The target is an antibiotic biosynthesis monooxygenase from Streptomyces.

Target sequence: MIIVHGTTHVAPESRDAFLEEAKGTIALSLAEAGCMAYTCSEDITRPGTFHWIEEWADLETFNAHADAAHHLDFIRALADSTRIIRSAPPSGTYFDAEPLDAQRRAAMGFSISSAPGHIPS

Starting nanobody binder, numbered sequentially along the chain: EVQLVESGGGLVQTGGSLRLSCTASGSISSIKFIGWYRQVPGTQYELVAGITSSGYIYYEDSVKGRFTISRDNAKNTLYLQMNSLKPEDTGMYYCAGNFRGRKDRSWGQGTQVTVSS

All structures and binding outcomes here are computed, and none has been checked by measurement.

Q: Binder F33, in CDR1, rests against target L30 and A31, and binder Y56, in CDR2, against target K23 and A27. Could F33Y/Y56R give the binder a tighter hold?

A: No, the predicted hold is looser, and the starting design stays. The variant has no reliable pose. A hydroxyl may be unwelcome on this nonpolar helix surface, or arginine may be repelled by target K23, but the two effects cannot be separated.

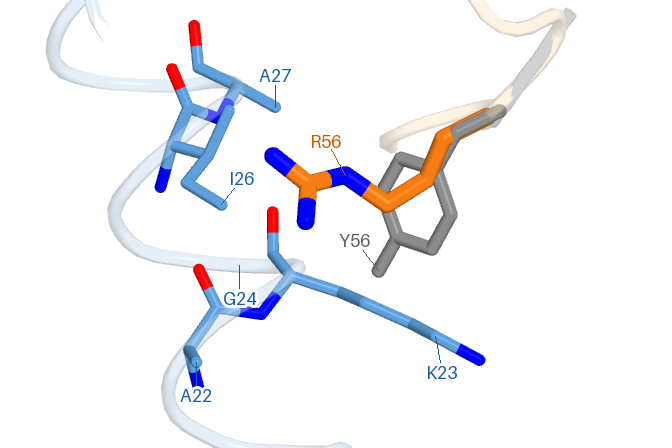
Y56R, overlaid on the earlier pose near target K23 and A27, with the old side chain gray, the new one orange and target residues blue. Here and below, any dashes link polar atoms that lie close in one sampled model; a bond that most other predictions lack is treated as absent in the text.

Q: Binder R105, in CDR3, hydrogen-bonds to the backbone of target A31. How does predicted affinity respond to R105L?

A: It rises sharply, and this becomes the best design so far. L105 gives up that bond and packs against target A33. Binder N98 gains a hydrogen bond to the target backbone at C35, while binder K32 loses its bond to the backbone at M36. A compact nonpolar side chain probably fits this loop better and may help N98 settle.

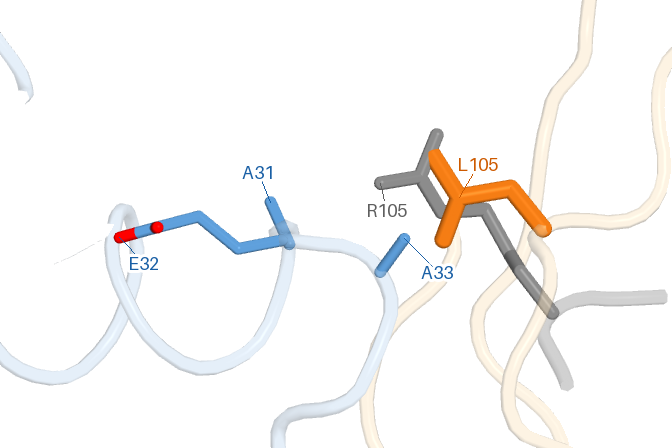
R105L beside target A31, E32 and A33.

Q: Binder N98, in CDR3, hydrogen-bonds to the target backbone at L30, E32 and C35. Is the N98K variant predicted to bind more strongly or more weakly than the best design so far?

A: Much more weakly, so N98 stays. No dependable pose emerges. Asparagine's short amide both donates and accepts hydrogen bonds, whereas lysine is longer, charged and only donates, so it probably cannot fill the same role.

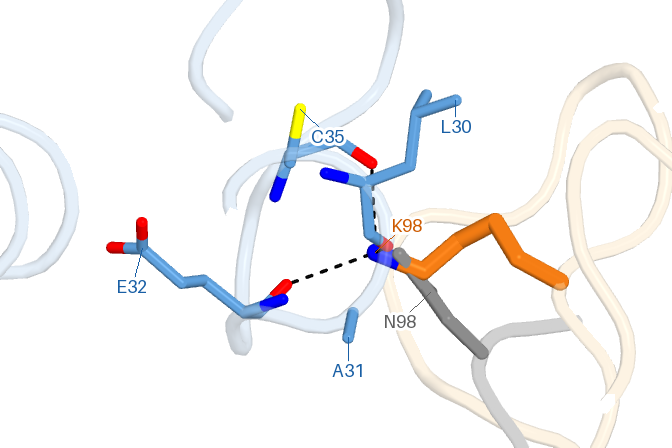
N98K near target L30, E32 and C35.

Q: Alongside binder N98 and its backbone bonds, binder G101 in CDR3 only grazes target M36. Does N98Q/G101N push predicted affinity up or down?

A: Down, a long way, and neither change is kept. The binder cannot be placed with confidence. Glutamine's extra carbon may carry the amide past its partners, or the loop may need glycine's flexibility. Either could be responsible.

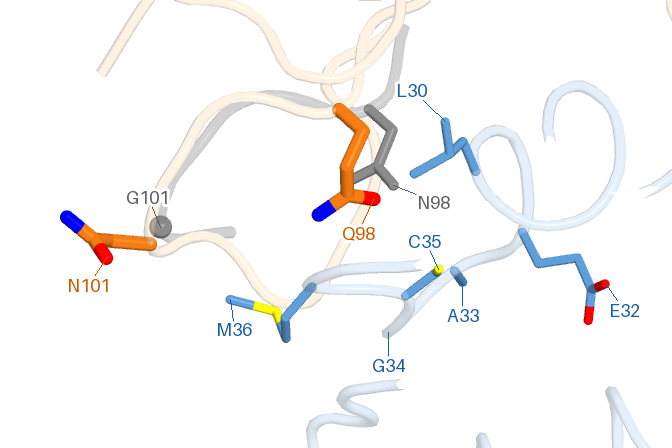
N98Q/G101N near target L30, E32, C35 and M36.

Q: Binder F33 now touches target A27, L30 and A31, while binder N98 bonds to the backbone where the helix gives way to a loop. How does F33W/N98K alter the predicted interaction?

A: It is greatly diminished, and the pair is dropped. Again the pose is uncertain. N98K causes a large loss by itself, so this says little about tryptophan, except that it does not rescue the lysine.

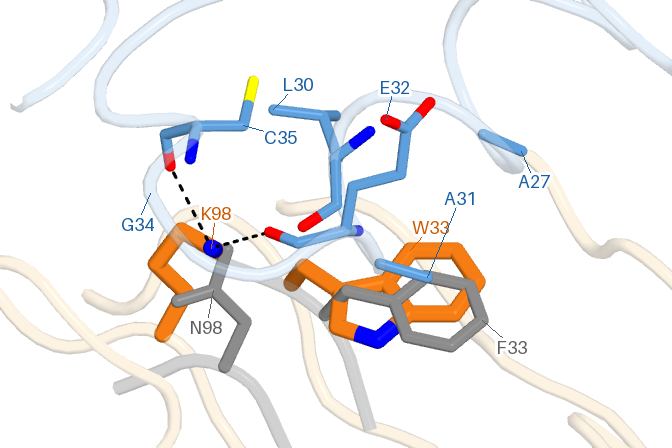
F33W/N98K near target A27, L30, A31 and C35.

Q: Binder Y56 lies against target K23 and A27. Is Y56W predicted to be a gain-of-affinity change?

A: No, it reduces predicted affinity, and Y56 stays. W56 touches the same two residues, and binder L105 adds a contact with target A31. The contacts do not explain the loss, though the larger ring reaches no new partner.

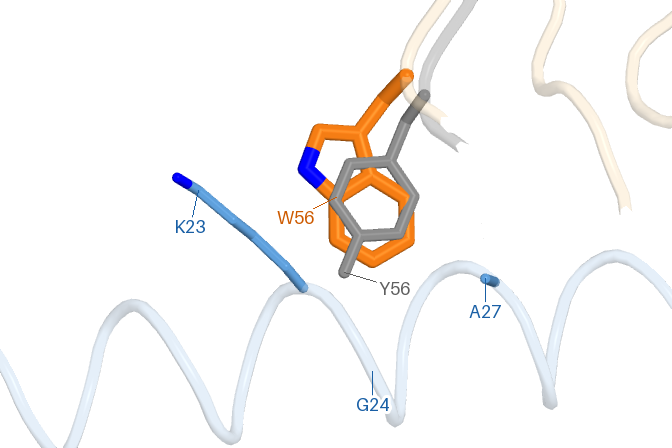
Y56W beside target K23, G24 and A27.

Q: Binder F33 covers target A27, L30 and A31. Could F33L give the binder a tighter hold?

A: Yes, the predicted hold is tighter, and F33L joins R105L in the best design so far. L33 keeps all three partners. In the binder's framework, Y37 gains packing and a backbone hydrogen bond at target A31, and L47 reaches target L28, although binder N98 loses its bond to target E32. The smaller side chain plausibly lets the helix sit closer to the framework.

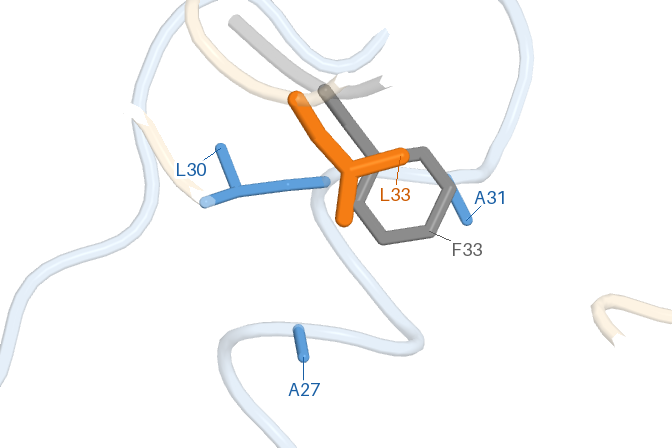
F33L against target A27, L30 and A31.

Q: Binder K103, in CDR3, packs against target A57, forms a salt bridge with target D58 and shares a backbone-to-backbone hydrogen bond with target G34. What happens to predicted affinity with K103S?

A: It falls steeply, so K103 stays. The variant lacks a trustworthy pose. Serine could in principle keep the backbone bond, so the loss probably comes from removing lysine's long reach, its charge or both.

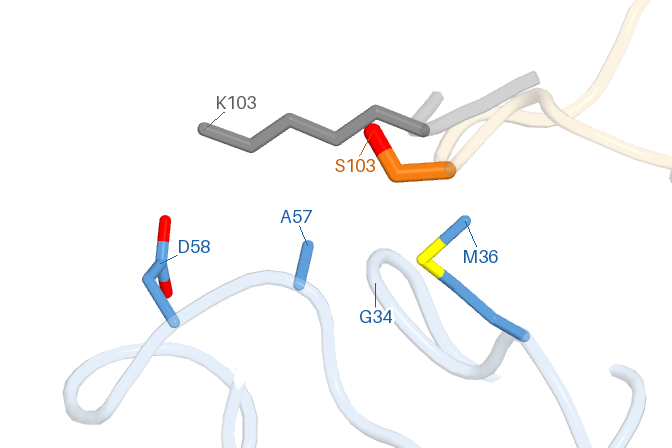
K103S near target G34, M36, A57 and D58.

Q: Binder L105 now sits against target A31, E32 and A33. Which better describes the L105G variant, a stronger predicted binder or a weaker one?

A: A far weaker one, and leucine is retained. No clear binding position is found. Glycine removes the packing surface and may loosen CDR3, which suggests that leucine contributes more than the mere absence of arginine.

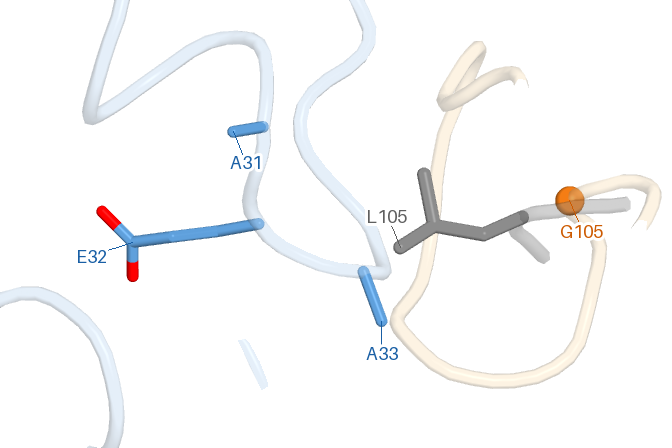
L105G, overlaid on the earlier pose near target A31, E32 and A33.

Q: Binder K32, in CDR1, touches target M36, and binder T52, in CDR2, touches target A27. Which way does K32R/T52V move predicted affinity?

A: Up, and both changes enter the best design so far. R32 keeps the packing on target M36 and hydrogen-bonds to its backbone, while V52 touches target L30 as well as A27. Arginine offers more hydrogen-bond donors, and valine swaps a hydroxyl for a methyl on a nonpolar surface, so either may help.

Binder K103 also gains contact with target M36 and loses its salt bridge to target D58. That bridge therefore seems dispensable.

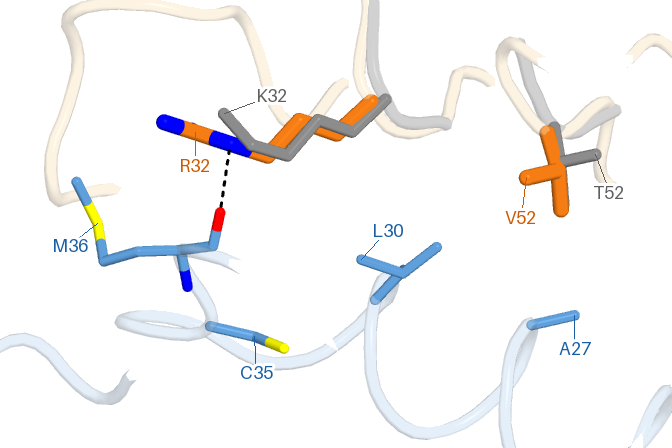
K32R/T52V near target A27, L30 and M36.

Q: Binder L105 still packs against target A31, E32 and A33. How does L105R, which restores the starting residue, alter the predicted interaction?

A: It is greatly diminished, and L105 stays. R105 hydrogen-bonds to the backbone of target A31, but packs only against A33, and binder N98 loses its bond to target C35. This mirrors the earlier R105L trial and suggests that position 105 influences how N98 sits.

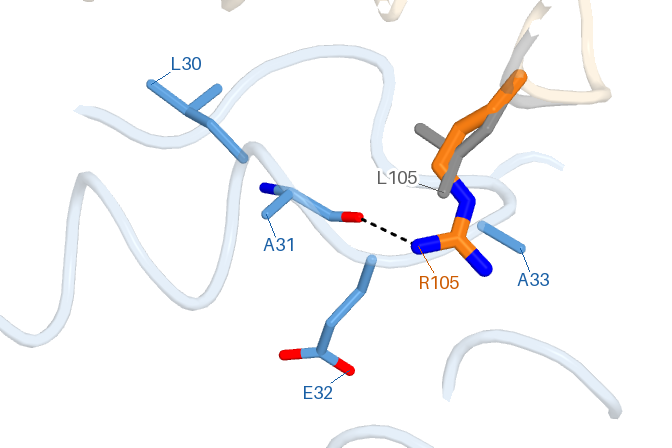
L105R beside target A31, E32 and A33.

Q: Binder V52 meets target A27 and L30, and binder Y56 meets target K23 and A27. Is V52F/Y56R predicted to gain affinity?

A: No, predicted affinity drops heavily, and both changes are discarded. The pose is unreliable. Phenylalanine may crowd the helix, and arginine brings positive charge close to target K23. Both trials containing Y56R lose ground, but neither tests it alone.

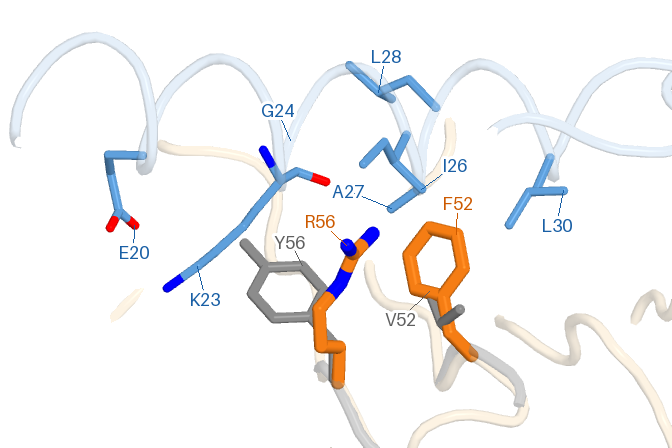
V52F/Y56R, overlaid on the earlier pose near target K23, A27 and L30.

Q: Binder Y58, in CDR2, lies across target G24, A27 and L28, and binder N98 bonds to the target backbone at L30 and C35. Could Y58G/N98R tighten the hold?

A: No, the predicted hold is much looser, and neither is adopted. No convincing pose is found. Glycine strips a ring from the helix, while arginine is probably too long for asparagine's place. Their shares of the loss are unknown.

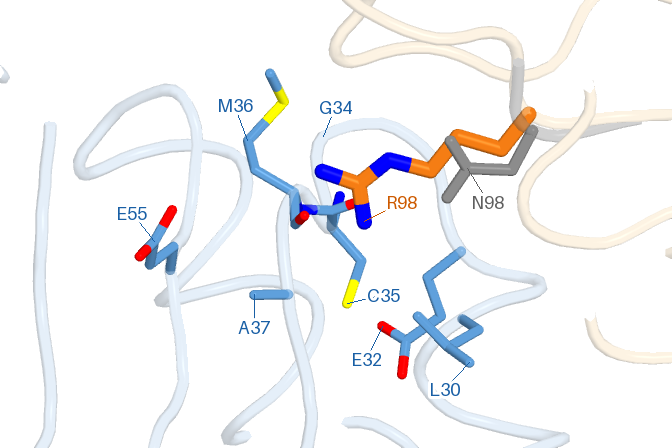
N98R, overlaid on the earlier pose near target L30, E32 and C35.

Q: Binder Y58 presents its ring to target G24, A27 and L28. How does predicted affinity respond to Y58F?

A: It holds about steady, and the best design so far keeps Y58. F58 touches the same three residues. The ring appears to do the work, with little contribution from the hydroxyl.

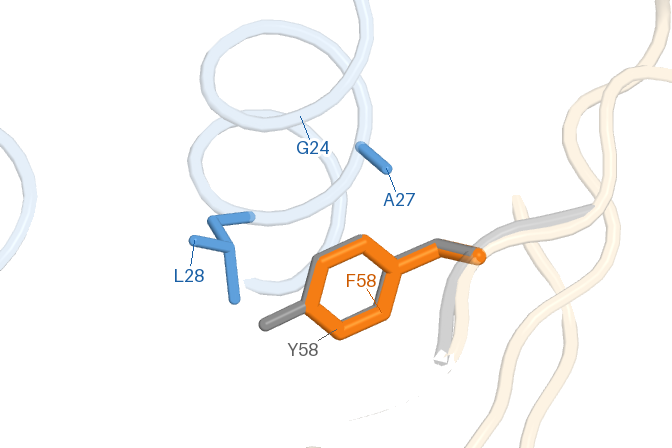
Y58F against target G24, A27 and L28.

Q: With binder Y58 still covering target G24, A27 and L28, is the Y58V variant predicted to be a stronger binder or a weaker one?

A: A weaker one, so tyrosine remains. V58 keeps target A27 and L28 but misses G24. Binder Y56 picks up G24 and a hydrogen bond to target E20. However, binder L47 loses target L28, binder K103 loses its bond to target G34, and binder L105 loses target A31. A flat ring probably covers the exposed helix at glycine better than valine can, and the binder seems to shift without it.

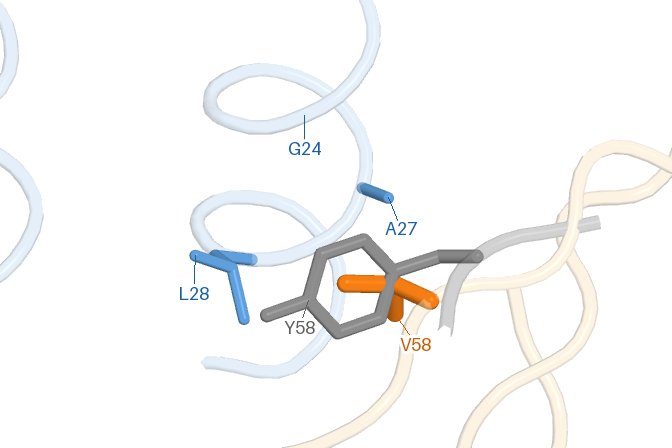
Y58V against target G24, A27 and L28.

Q: Binder L105 contacts target A31, E32 and A33. Does L105Q send predicted affinity up or down?

A: Down, by a wide margin, and the change is not kept. Like arginine, Q105 bonds to the backbone of target A31 and packs only against A33. Binder N98 again loses its bond to target C35, and binder Y56 loses contact with target A27. Since glutamine is neutral, charge alone is unlikely to explain leucine's advantage. Nonpolar fit is the better candidate.

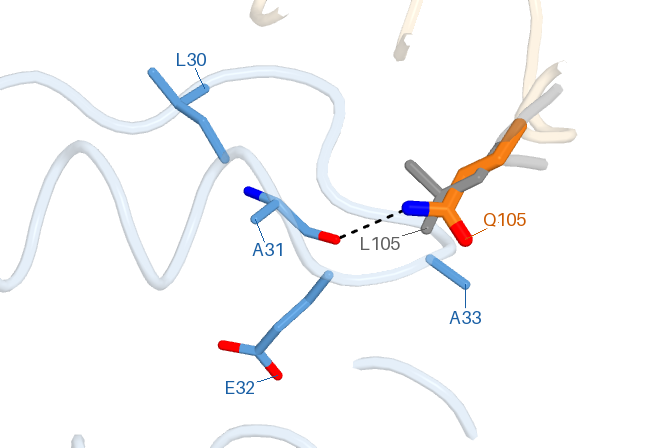
L105Q beside target A31, E32 and A33.

The best design overall carries K32R/F33L/T52V/R105L. It has a confidently modelled interface and is predicted to bind far better than the start.

Final sequence: EVQLVESGGGLVQTGGSLRLSCTASGSISSIRLIGWYRQVPGTQYELVAGIVSSGYIYYEDSVKGRFTISRDNAKNTLYLQMNSLKPEDTGMYYCAGNFRGRKDLSWGQGTQVTVSS

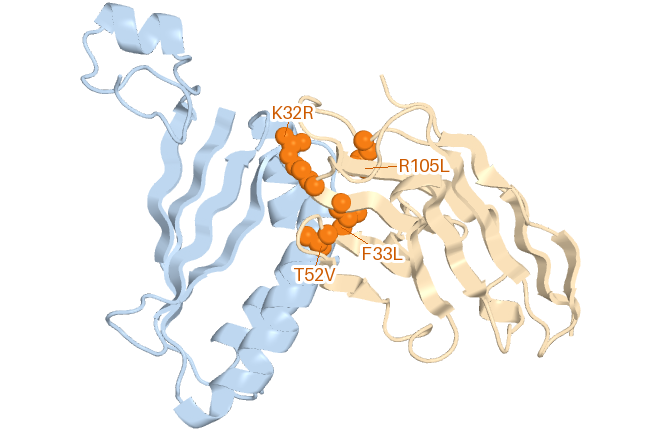
The final complex, with the target pale blue, the binder pale orange and the side chains that differ from the start shown as orange spheres.

On this target, the predictions favor close nonpolar packing along the helix from K23 to A31, with hydrogen bonds to the backbone from L30 to M36. Against the helix, they favor leucine over phenylalanine at binder position 33, tyrosine over tryptophan at 56, and either tyrosine or phenylalanine at 58, supported by framework Y37 and L47. Binder V52 on the helix and R32 at target M36 are favored as a pair.

In the binder's CDR3, the predictions favor short, polar N98 for the backbone bonds, long K103 reaching target M36 and A57, and nonpolar L105 against target A31 to A33. They argue against lengthening 98, shortening 103, removing the ring at 58, or putting glycine or a long polar residue at 105. Arginine at 56 and large rings at 33 or 52 also merit caution, though that evidence comes mostly from combined changes.